An antibody Fv against a monooxygenase from Derxia

A glycine at the end of a helix, with no side chain to screen its backbone, marked the site on the antibiotic biosynthesis monooxygenase from Derxia that was the target of this antibody Fv. Every structure and every effect on binding described here was a computational judgement of a modelled interface, and none was measured.

Target sequence: MQMLATATTVFPPGSLARAPYRPLPSATFPFPTPEPTPVSATFIFIGHGIETSAHAFEDEIAVAARGLPGYLGEQSWGNPATGLAARVIYWESAEALDALMRHPAQYAAEAAQGRELDGYRVVVAEVADLGDVGPLSRGGALL

Starting Fv: VH: EVKLEESGGGLVQPGGSMKLSCAASGFRFRYHKMDWVRQSPEKGLEWVAEINSKLMNYAIHYAESVKGRFTVSRDDSKSSVYLQMNSLRAEDTGIYYCSGNNFTYWGQGTLVTVSA VL: QVVLTQSPGIMSASPGEKVTITCSASSSLSFMYWFQQKPGTSPKLWIYSTDILESGVPARFRGSGSGTSYSLTISRMEAEDAATYYCQQLTSYPFTFGGGTKLEIK

Modelled complex:
């Protein structure tokens, strides 16, 4: 019997002060402890004026992530009319994500809020496992 | 304990075909992209192909030297990745490794020899 | 594609000697991976993200570099360090490896 761990959304503060990121504990069962659930981290940028500056910060975070163990992949999207850029990066565990959250590229984006960026948010969520052979296994979006 | 085990190598003539398998255990295979890397004395280590997980829509990339001739696939229910190799050439000779977790995990390799 | 040029191709070092292996890239990179391989075995990830040692790698190893220039350094050569070392880039497709540096013990 397997239970999915719950997610905590971690937002960087709008100030120079920030809380340290902390991984969520896994749920405990009377059987062997389940493996940590994969997580997604969605990095959301709103550029100041021209969206080109938002893409520079997004690109630096993506490059840093690809060099870290536990990286599972990424997807990006944007809205040119609003200057929104977003990139979701998938991780084997919240612990694996922790290395990116302490990376200088991530800190540079935090520091740019209120200057080069009008907005910067990181949303962390668990990847729900709906099963490969269940009713939602074909093409299902989980987060 | 992570384990990757390649199989299916052997001797094959130029123009022939061969299918390699890699069985994985000890990690959550279904969330990881997997890569094939080959090694020969002449060319050293050469990345061959990548297949992403279901999270990334099973996206695939190939080295230019094998594009159109090789097909990578995976079966998450069997924790396995495969490499179908067609139109084999002498330059495809080498030890073929599967690798996971961004090149952290490696199998022991399977030898493919393409010789007339 | 990004070409990685390792130097030297082959070298020998005595026990206790400092060893430096270099990897030059044809275009700027953000990080480097290093692998150790002994005869008859598969490559082992040795250093990732330029300067982070994989679990079990002795502290005498160090990775460094940025841009187009990266290096692997052994502060004091040990007999067990004799192996071939490869650099690898993951910044752009196709992922490429250096040609290797064969390190021998004297």
């Amino acid at each position: 019997m397997q239970m999915l761990a719950t997610a905590t959304t971690v937002f960087p503060p709008g100030s120079l002060a920030r809380a340290p990121y902390r991984p969520l504990p896994s749920a405990t069962f009377p059987f062997p402890t389940p493996e940590p659930t994969p997580v997604s981290a969605t990095f959301i940028f709103i550029g100041h004026g021209i969206e080109t500056s938002a893409h520079a910060f997004e690109d630096e975070i993506a490059v840093a992530a690809r060099g870290l163990p536990g990286y599972l992949g990424e997807q990006s999207w944007g809205n040119p009319a609003t200057g929104l850029a977003a990139r979701v990066i998938y991780w084997e565990s919240a612990e694996a994500l922790d290395a990116l959250m302490r990376h200088p590229a991530q800190y540079a984006a935090e520091a740019a809020q209120g200057r080069e960026l009008d907005g910067y948010r990181v949303v962390v969520a668990e990847v729900a496992d709906l099963g490969d052979v269940g009713p939602l296994s074909r093409g299902g979006a989980l987060l | 304990e992570v384990k990757l085990e390649e199989s299916g190598g052997g001797l094959v003539q130029p123009g022939g075909s061969m299918k390699l398998s890699c069985a994985a255990s000890g990690f959550r295979f279904r969330y990881h992209k997997m890569d094939w890397v080959r090694q020969s004395p002449e060319k050293g280590l050469e990345w061959v192909a990548e297949i992403n997980s279901k999270l990334m829509n099973y996206a695939i990339h190939y080295a230019e030297s094998v594009k159109g001739r090789f097909t990578v696939s995976r079966d998450d229910s069997k924790s396995s990745v495969y490499l179908q190799m067609n139109s084999l050439r002498a330059e495809d000779t080498g030890i073929y490794y599967c690798s996971g977790n961004n090149f952290t995990y490696w199998g022991q390799g399977t030898l493919v020899t393409v010789s007339a | 594609q990004v070409v990685l040029t390792q130097s030297p191709g082959i070298m020998s070092a005595s026990p206790g000697e400092k060893v430096t292996i270099t990897c030059s890239a044809s275009s700027s990179l953000s990080f480097m991976y290093w692998f150790q391989q002994k005869p008859g075995t598969s490559p082992k990830l040795w250093i990732y993200s330029t300067d982070i040692l994989e679990s079990g790698v002795p502290a005498r190893f160090r990775g460094s570099g940025s841009g187009t220039s990266y290096s692997l350094t052994i502060s004091r050569m040990e007999a067990e360090d004799a192996a071939t070392y490869y650099c690898q880039q993951l910044t752009s497709y196709p992922f490429t490896f250096g040609g290797g540096t064969k390190l021998e013990i004297k």

Numbering ran sequentially along each chain and followed no antibody scheme. Antibody residues carry the prefix VH or VL, and all others belong to the target. In the starting model, VL and CDR-H3 gathered around that glycine, Gly67, and the loop following it. CDR-H1 and CDR-H2 covered Leu72 and Tyr90, near the acidic Glu35, Glu92 and Asp129. Each variant was made from and compared with the template, meaning the best design up to that point.

1. With VH Arg30Leu + VH Ser53Arg in place, predicted binding fell sharply. In the template, VH Arg30 of CDR-H1 formed a salt bridge with Asp129, while VH Ser53 of CDR-H2 had no lasting contact. Leucine could not keep that bridge, and arginine added bulk and charge where a small residue had stood. The variant could not be placed reliably on the target, so neither effect could be traced, and the template was kept.

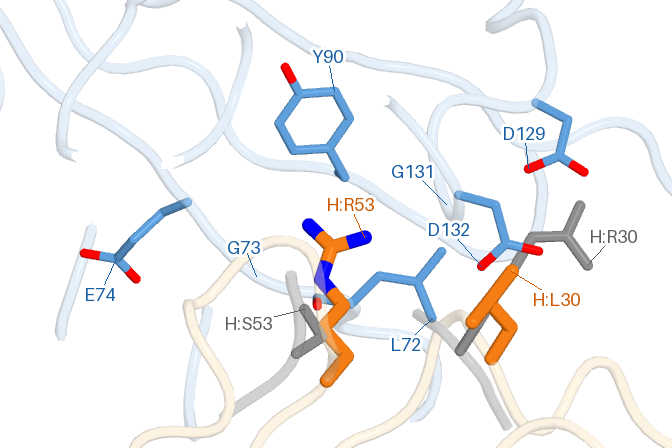
VH Arg30Leu + VH Ser53Arg near Leu72, Tyr90 and Asp129, with old side chains in gray, new ones in orange and target residues in blue. Here and below, any dashes link polar atoms that lie close in one sampled model; the description keeps to bonds found in a majority of the models.

2. The computed verdict on VH Arg30Lys + VH Asn101Asp was essentially unchanged binding. VH Lys30 gave up the bridge to Asp129 and only grazed Leu130. In CDR-H3, VH Asn101 had hydrogen-bonded to the Gly70 backbone, whereas aspartate set a negative charge near Glu92. Meanwhile VH Arg28 gained a salt bridge with Glu92 and VH Tyr31 packed against Leu130, which may have offset the losses. Neither substitution was retained.

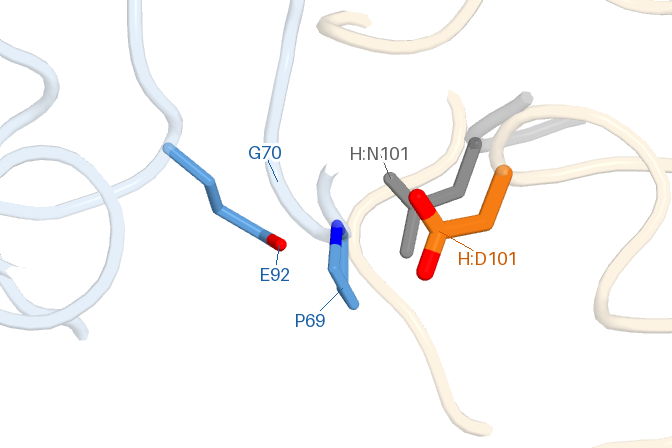
VH Asn101Asp with Pro69, Gly70 and Glu92.

3. As a result of VH Arg30Leu + VL Leu90Tyr, predicted affinity was neither gained nor lost. VH Leu30 made no steady contact, and the tyrosine in CDR-L3 brushed Arg66 and Gly67 much as leucine had brushed Arg66. VH Asn102 moved its backbone-directed hydrogen bond from Arg66 to Tyr71, and VH Arg28 left Pro38. The Asp129 bridge thus seemed dispensable, which cast suspicion on VH Ser53Arg in the first variant. The template stood.

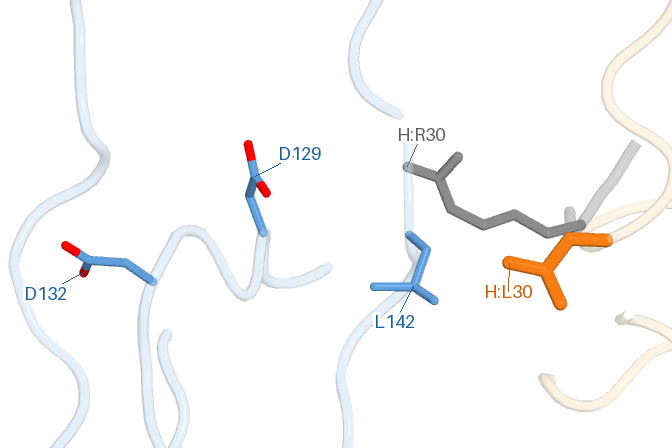
VH Arg30Leu with Asp129, Asp132 and Leu142.

4. Introduced into this binder, VL Phe31Gly + VL Ser49Trp was a severe setback for modelled binding. The VL Phe31 ring in CDR-L1 had lain against Arg66 and Gly67, and VL Ser49 in CDR-L2 had hydrogen-bonded to the Gly67 backbone. No dependable binding mode emerged. Stripping away the ring while forcing a large indole beside the helix plausibly spoiled the fit, although the two effects were not separable. The pair was discarded.

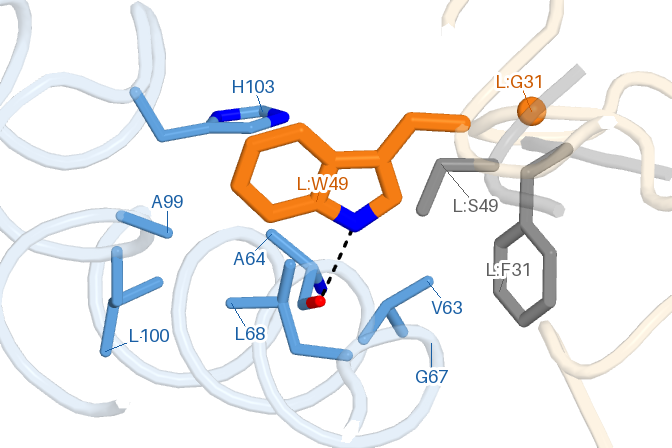
VL Phe31Gly + VL Ser49Trp with Val63, Ala64, Gly67 and His103.

5. With VH Lys54Glu + VH Thr104Ala in place, predicted binding fell. Both original residues were peripheral, VH Lys54 just reaching Gly131 and Asp132, and VH Thr104 just reaching Pro69. The variant's position on the target was uncertain, and such light contacts explained little. Reversing a charge beside Asp132 may have introduced repulsion. The template was unchanged.

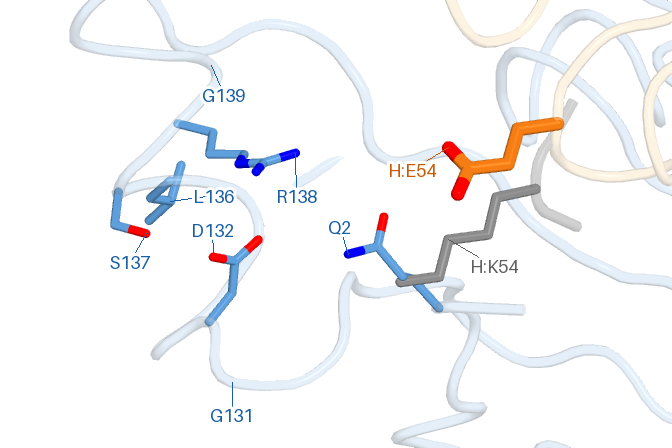
VH Lys54Glu with Gly131, Asp132 and Arg138.

6. The computed verdict on VL Tyr33Pro + VL Ser49Gly was reduced binding. Both original side chains had hydrogen-bonded to the Gly67 backbone, and the tyrosine had also packed against that residue. Neither proline nor glycine offered a side-chain donor, and proline may also have distorted the end of CDR-L1. These remained inferences, since the model found no convincing pose, and the variant was set aside.

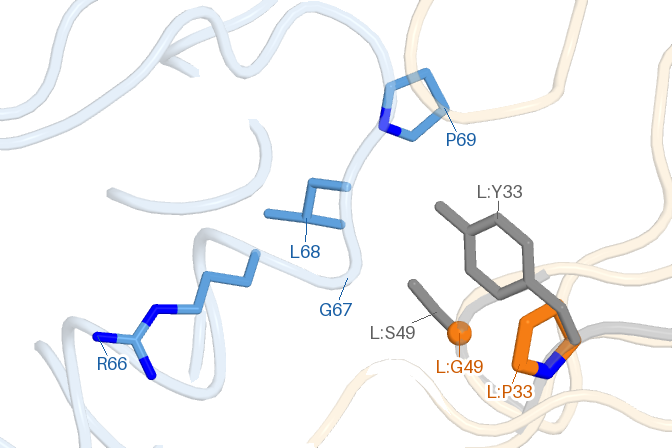
VL Tyr33Pro + VL Ser49Gly, laid onto the template's pose, with Arg66, Gly67, Leu68 and Pro69.

7. As a result of VH Tyr31Asn + VH Ser53Asp, much predicted affinity was lost. VH Tyr31 had rested on Pro38 and Leu72, a nonpolar surface that a short amide was ill suited to cover. Aspartate brought a negative charge to the previously uninvolved VH position 53. The complex could not be modelled with confidence, and the pair was dropped. Both charges had now fared badly at VH 53, though each alongside another substitution.

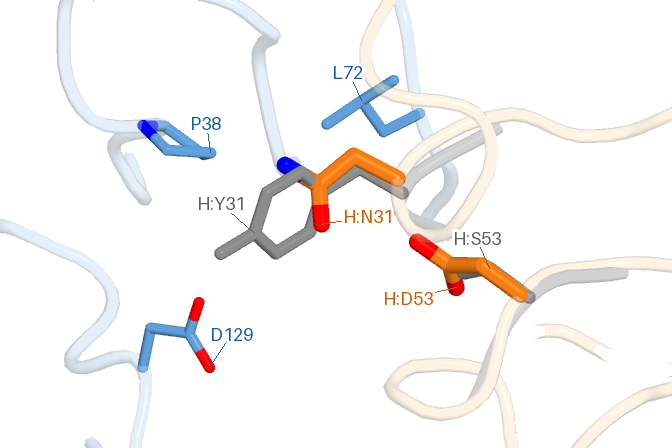
VH Tyr31Asn + VH Ser53Asp, laid onto the template's pose, with Pro38, Leu72 and Asp129.

8. Introduced into this binder, VH Arg28Gln + VL Tyr33Lys was an improvement for modelled binding. VH Arg28 had packed on Glu35 and Pro38 and hydrogen-bonded to the backbones of Pro36 and Glu92; glutamine kept only the Glu35 packing. VL Lys33 still lay against Gly67 but lacked the tyrosine's hydrogen bond. The only new contact joined VH Asn102 to the Leu68 backbone. The contacts did not readily explain the gain, though a flexible lysine may have let the neighbouring loops settle better. This variant became the template.

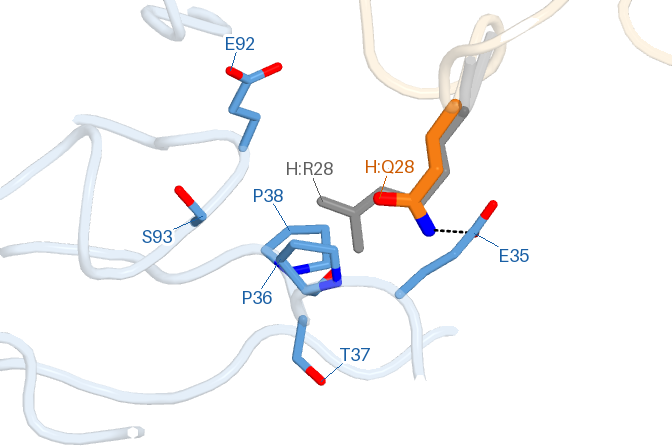
VH Arg28Gln with Glu35, Pro36, Pro38 and Glu92.

9. With VH Leu55Arg + VL Lys33Tyr in place, predicted binding fell. VH Leu55 in CDR-H2 had touched both Leu72 and Tyr90, whereas arginine met only Tyr90. The restored VL Tyr33 recovered its hydrogen bond to the Gly67 backbone, yet the variant still did worse. Either the lost packing or the removal of lysine could have been responsible, and the template kept both its residues.

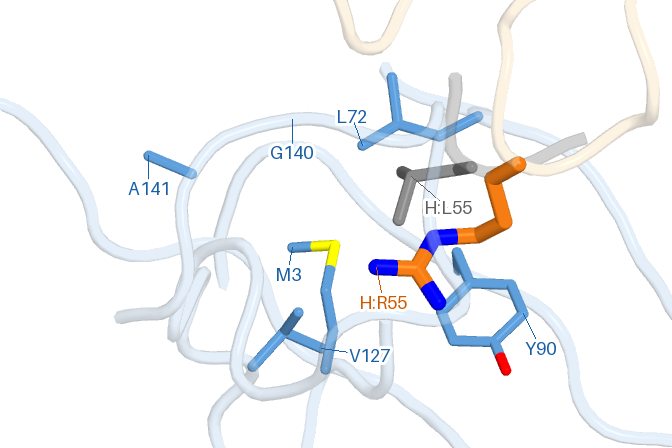
VH Leu55Arg with Leu72, Tyr90 and Val127.

10. The computed verdict on VH Asn102Thr + VL Phe31Tyr was improved binding. VH Asn102 had hydrogen-bonded to the backbones of Arg66 and Leu68; threonine kept the latter bond and added packing on Tyr71. The VL 31 ring moved from Val63, Arg66 and Gly67 to Val63, Ala64 and His103. New hydrogen bonds joined VL Ser49 to His103, the VL Leu90 backbone to Arg66, and VH Gln28 to the Pro36 backbone. Each new residue combined a hydroxyl with nonpolar surface, which probably suited this mixture of small side chains and exposed backbone. Both were carried forward.

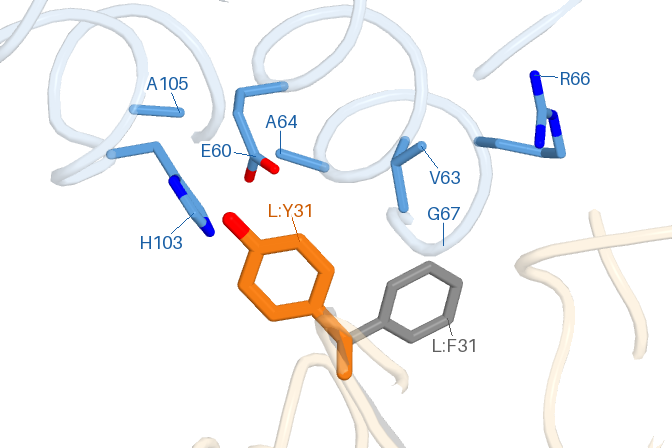
VL Phe31Tyr with Val63, Ala64, Arg66, Gly67 and His103.

11. As a result of VH Tyr31Phe + VL Tyr31Leu, predicted affinity was lost. VH Phe31 kept Pro38 and Leu72 but exchanged Leu130 for Asp129, a poor partner for a ring without a hydroxyl. VL Leu31 kept Val63 and Ala64 and touched Gly67 in place of His103. VH Leu55 also left Leu72, VH Thr102 left Tyr71, and the VL Leu90 bond to Arg66 disappeared. The interface appeared to loosen across both domains, and both tyrosines stayed in the template.

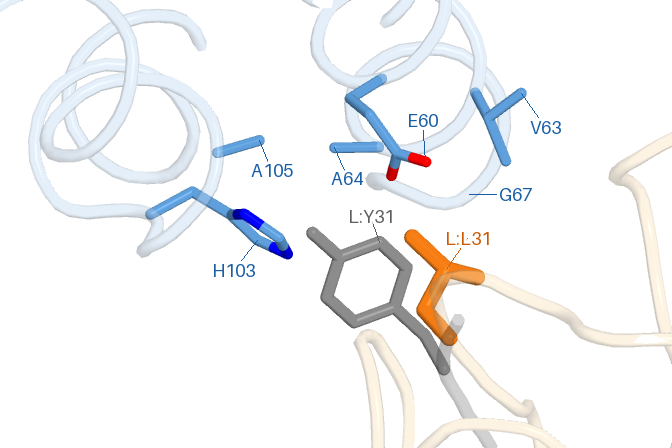
VL Tyr31Leu with Val63, Ala64, Gly67 and His103.

12. Introduced into this binder, VH Tyr31Arg + VH Asn101Lys was a neutral change for modelled binding. VH Arg31 still packed on Leu72 and Leu130, presumably through its long aliphatic stem, but lost Pro38. VH Lys101 stayed on Pro69 and traded the Gly70 hydrogen bond for a salt bridge with Glu92. The pose shifted: VH Arg30 gained a bridge to Asp132, while hydrogen bonds from VH His32 to Glu92 and VH Gln28 to Pro36 were lost. Gains and losses seemed to cancel, and the template remained.

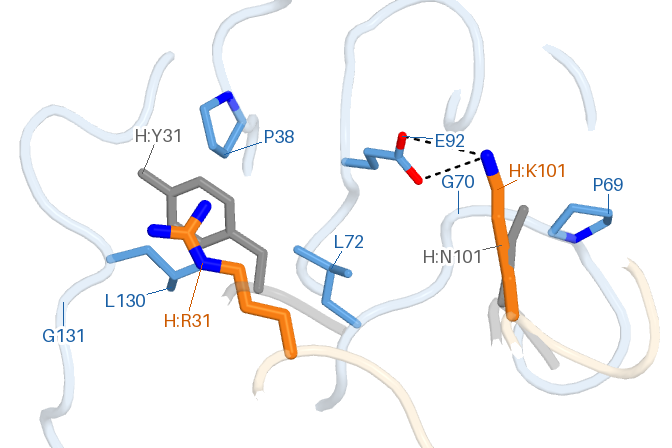
VH Tyr31Arg + VH Asn101Lys with Pro38, Pro69, Gly70, Leu72, Glu92 and Leu130.

13. With VL Tyr31Val + VL Ser49Phe in place, predicted binding fell. Valine only skimmed Val63 and His103, where tyrosine had packed. VL Phe49 replaced the serine's hydrogen bond to His103 with packing on Ala64, Leu68 and His103, but this evidently did not compensate. The bonds from VH Gln28 to Pro36 and VL Leu90 to Arg66 vanished, as did VH Thr102 packing on Tyr71. As in the fourth variant, shrinking VL 31 while enlarging VL 49 was unfavorable, and the pair was not kept.

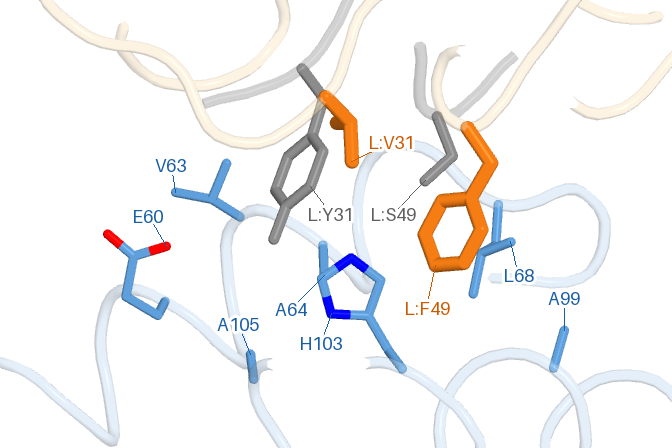
VL Tyr31Val + VL Ser49Phe with Val63, Ala64, Leu68 and His103.

14. The computed verdict on VH Gln28Arg + VH Leu55Arg was improved binding. Glutamine had offered only a hydrogen bond to the Pro36 backbone. Arginine kept it, formed salt bridges with Glu35 and Glu92, bonded to the Glu92 backbone and packed on Pro38. VH Arg55 retained Tyr90 and Leu130 but lost Leu72. VH Tyr31 left Pro38 and hydrogen-bonded to Asp129, while VH Met56 lost Gln75 and Tyr90. The arginine between two glutamates was the likelier source of the gain, though it was not tested alone. Its return, and that of VH Arg55, in a better design hinted that VL position 33 had driven the eighth and ninth outcomes. Both substitutions were adopted.

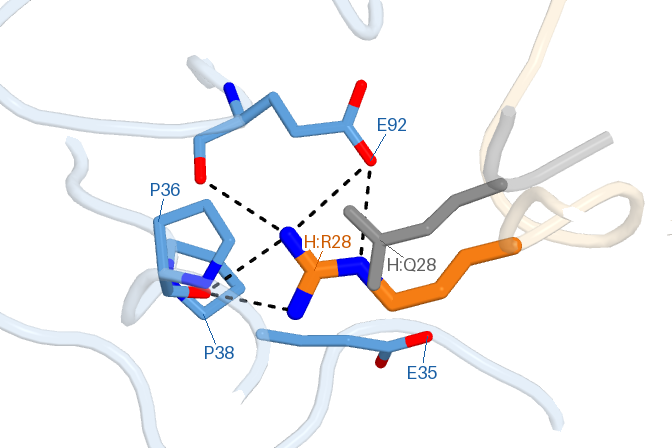
VH Gln28Arg with Glu35, Pro36, Pro38 and Glu92.

This last variant was the best overall, with a confidently modelled interface and far better predicted binding than the starting Fv. It differed from the start by VH Leu55Arg + VH Asn102Thr + VL Phe31Tyr + VL Tyr33Lys.

Final Fv: VH: EVKLEESGGGLVQPGGSMKLSCAASGFRFRYHKMDWVRQSPEKGLEWVAEINSKRMNYAIHYAESVKGRFTVSRDDSKSSVYLQMNSLRAEDTGIYYCSGNTFTYWGQGTLVTVSA VL: QVVLTQSPGIMSASPGEKVTITCSASSSLSYMKWFQQKPGTSPKLWIYSTDILESGVPARFRGSGSGTSYSLTISRMEAEDAATYYCQQLTSYPFTFGGGTKLEIK

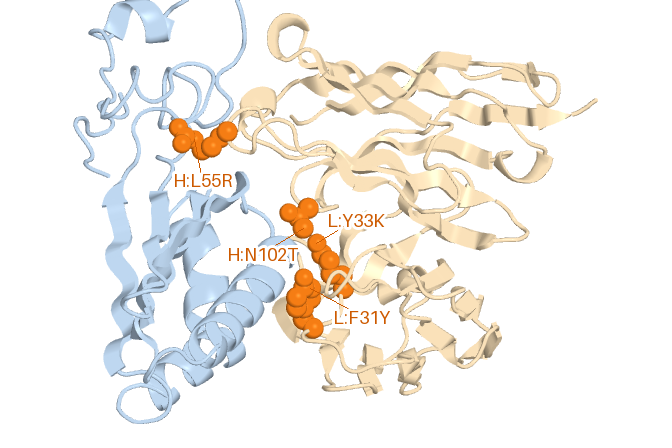
The final complex, with the target in pale blue, the Fv in pale orange and the side chains that differ from the start as orange spheres.

The predictions favored hydrogen-bond donors directed at the exposed backbone around Gly67. In the final model VL Tyr31 packed along the helix and bonded to Val63 and Gly67, VL Lys33 to Gly67, VH Thr102 to Leu68 and VH Asn101 to Gly70. On the acidic flank they favored arginine at VH 28, between Glu35 and Glu92, and a large side chain with a polar tip at VH 31, covering Leu72 and Leu130. VH His32 held Glu92 and Leu72, while leucine or arginine at VH 55 covered Tyr90. VH 30 and VH 101 were more tolerant. The changes to avoid, each seen only in paired substitutions, were a nonaromatic residue at VL 31, proline at VL 33, replacement of the serines at VL 49 and VH 53, asparagine or phenylalanine at VH 31, and an acid at VH 54 beside Asp132.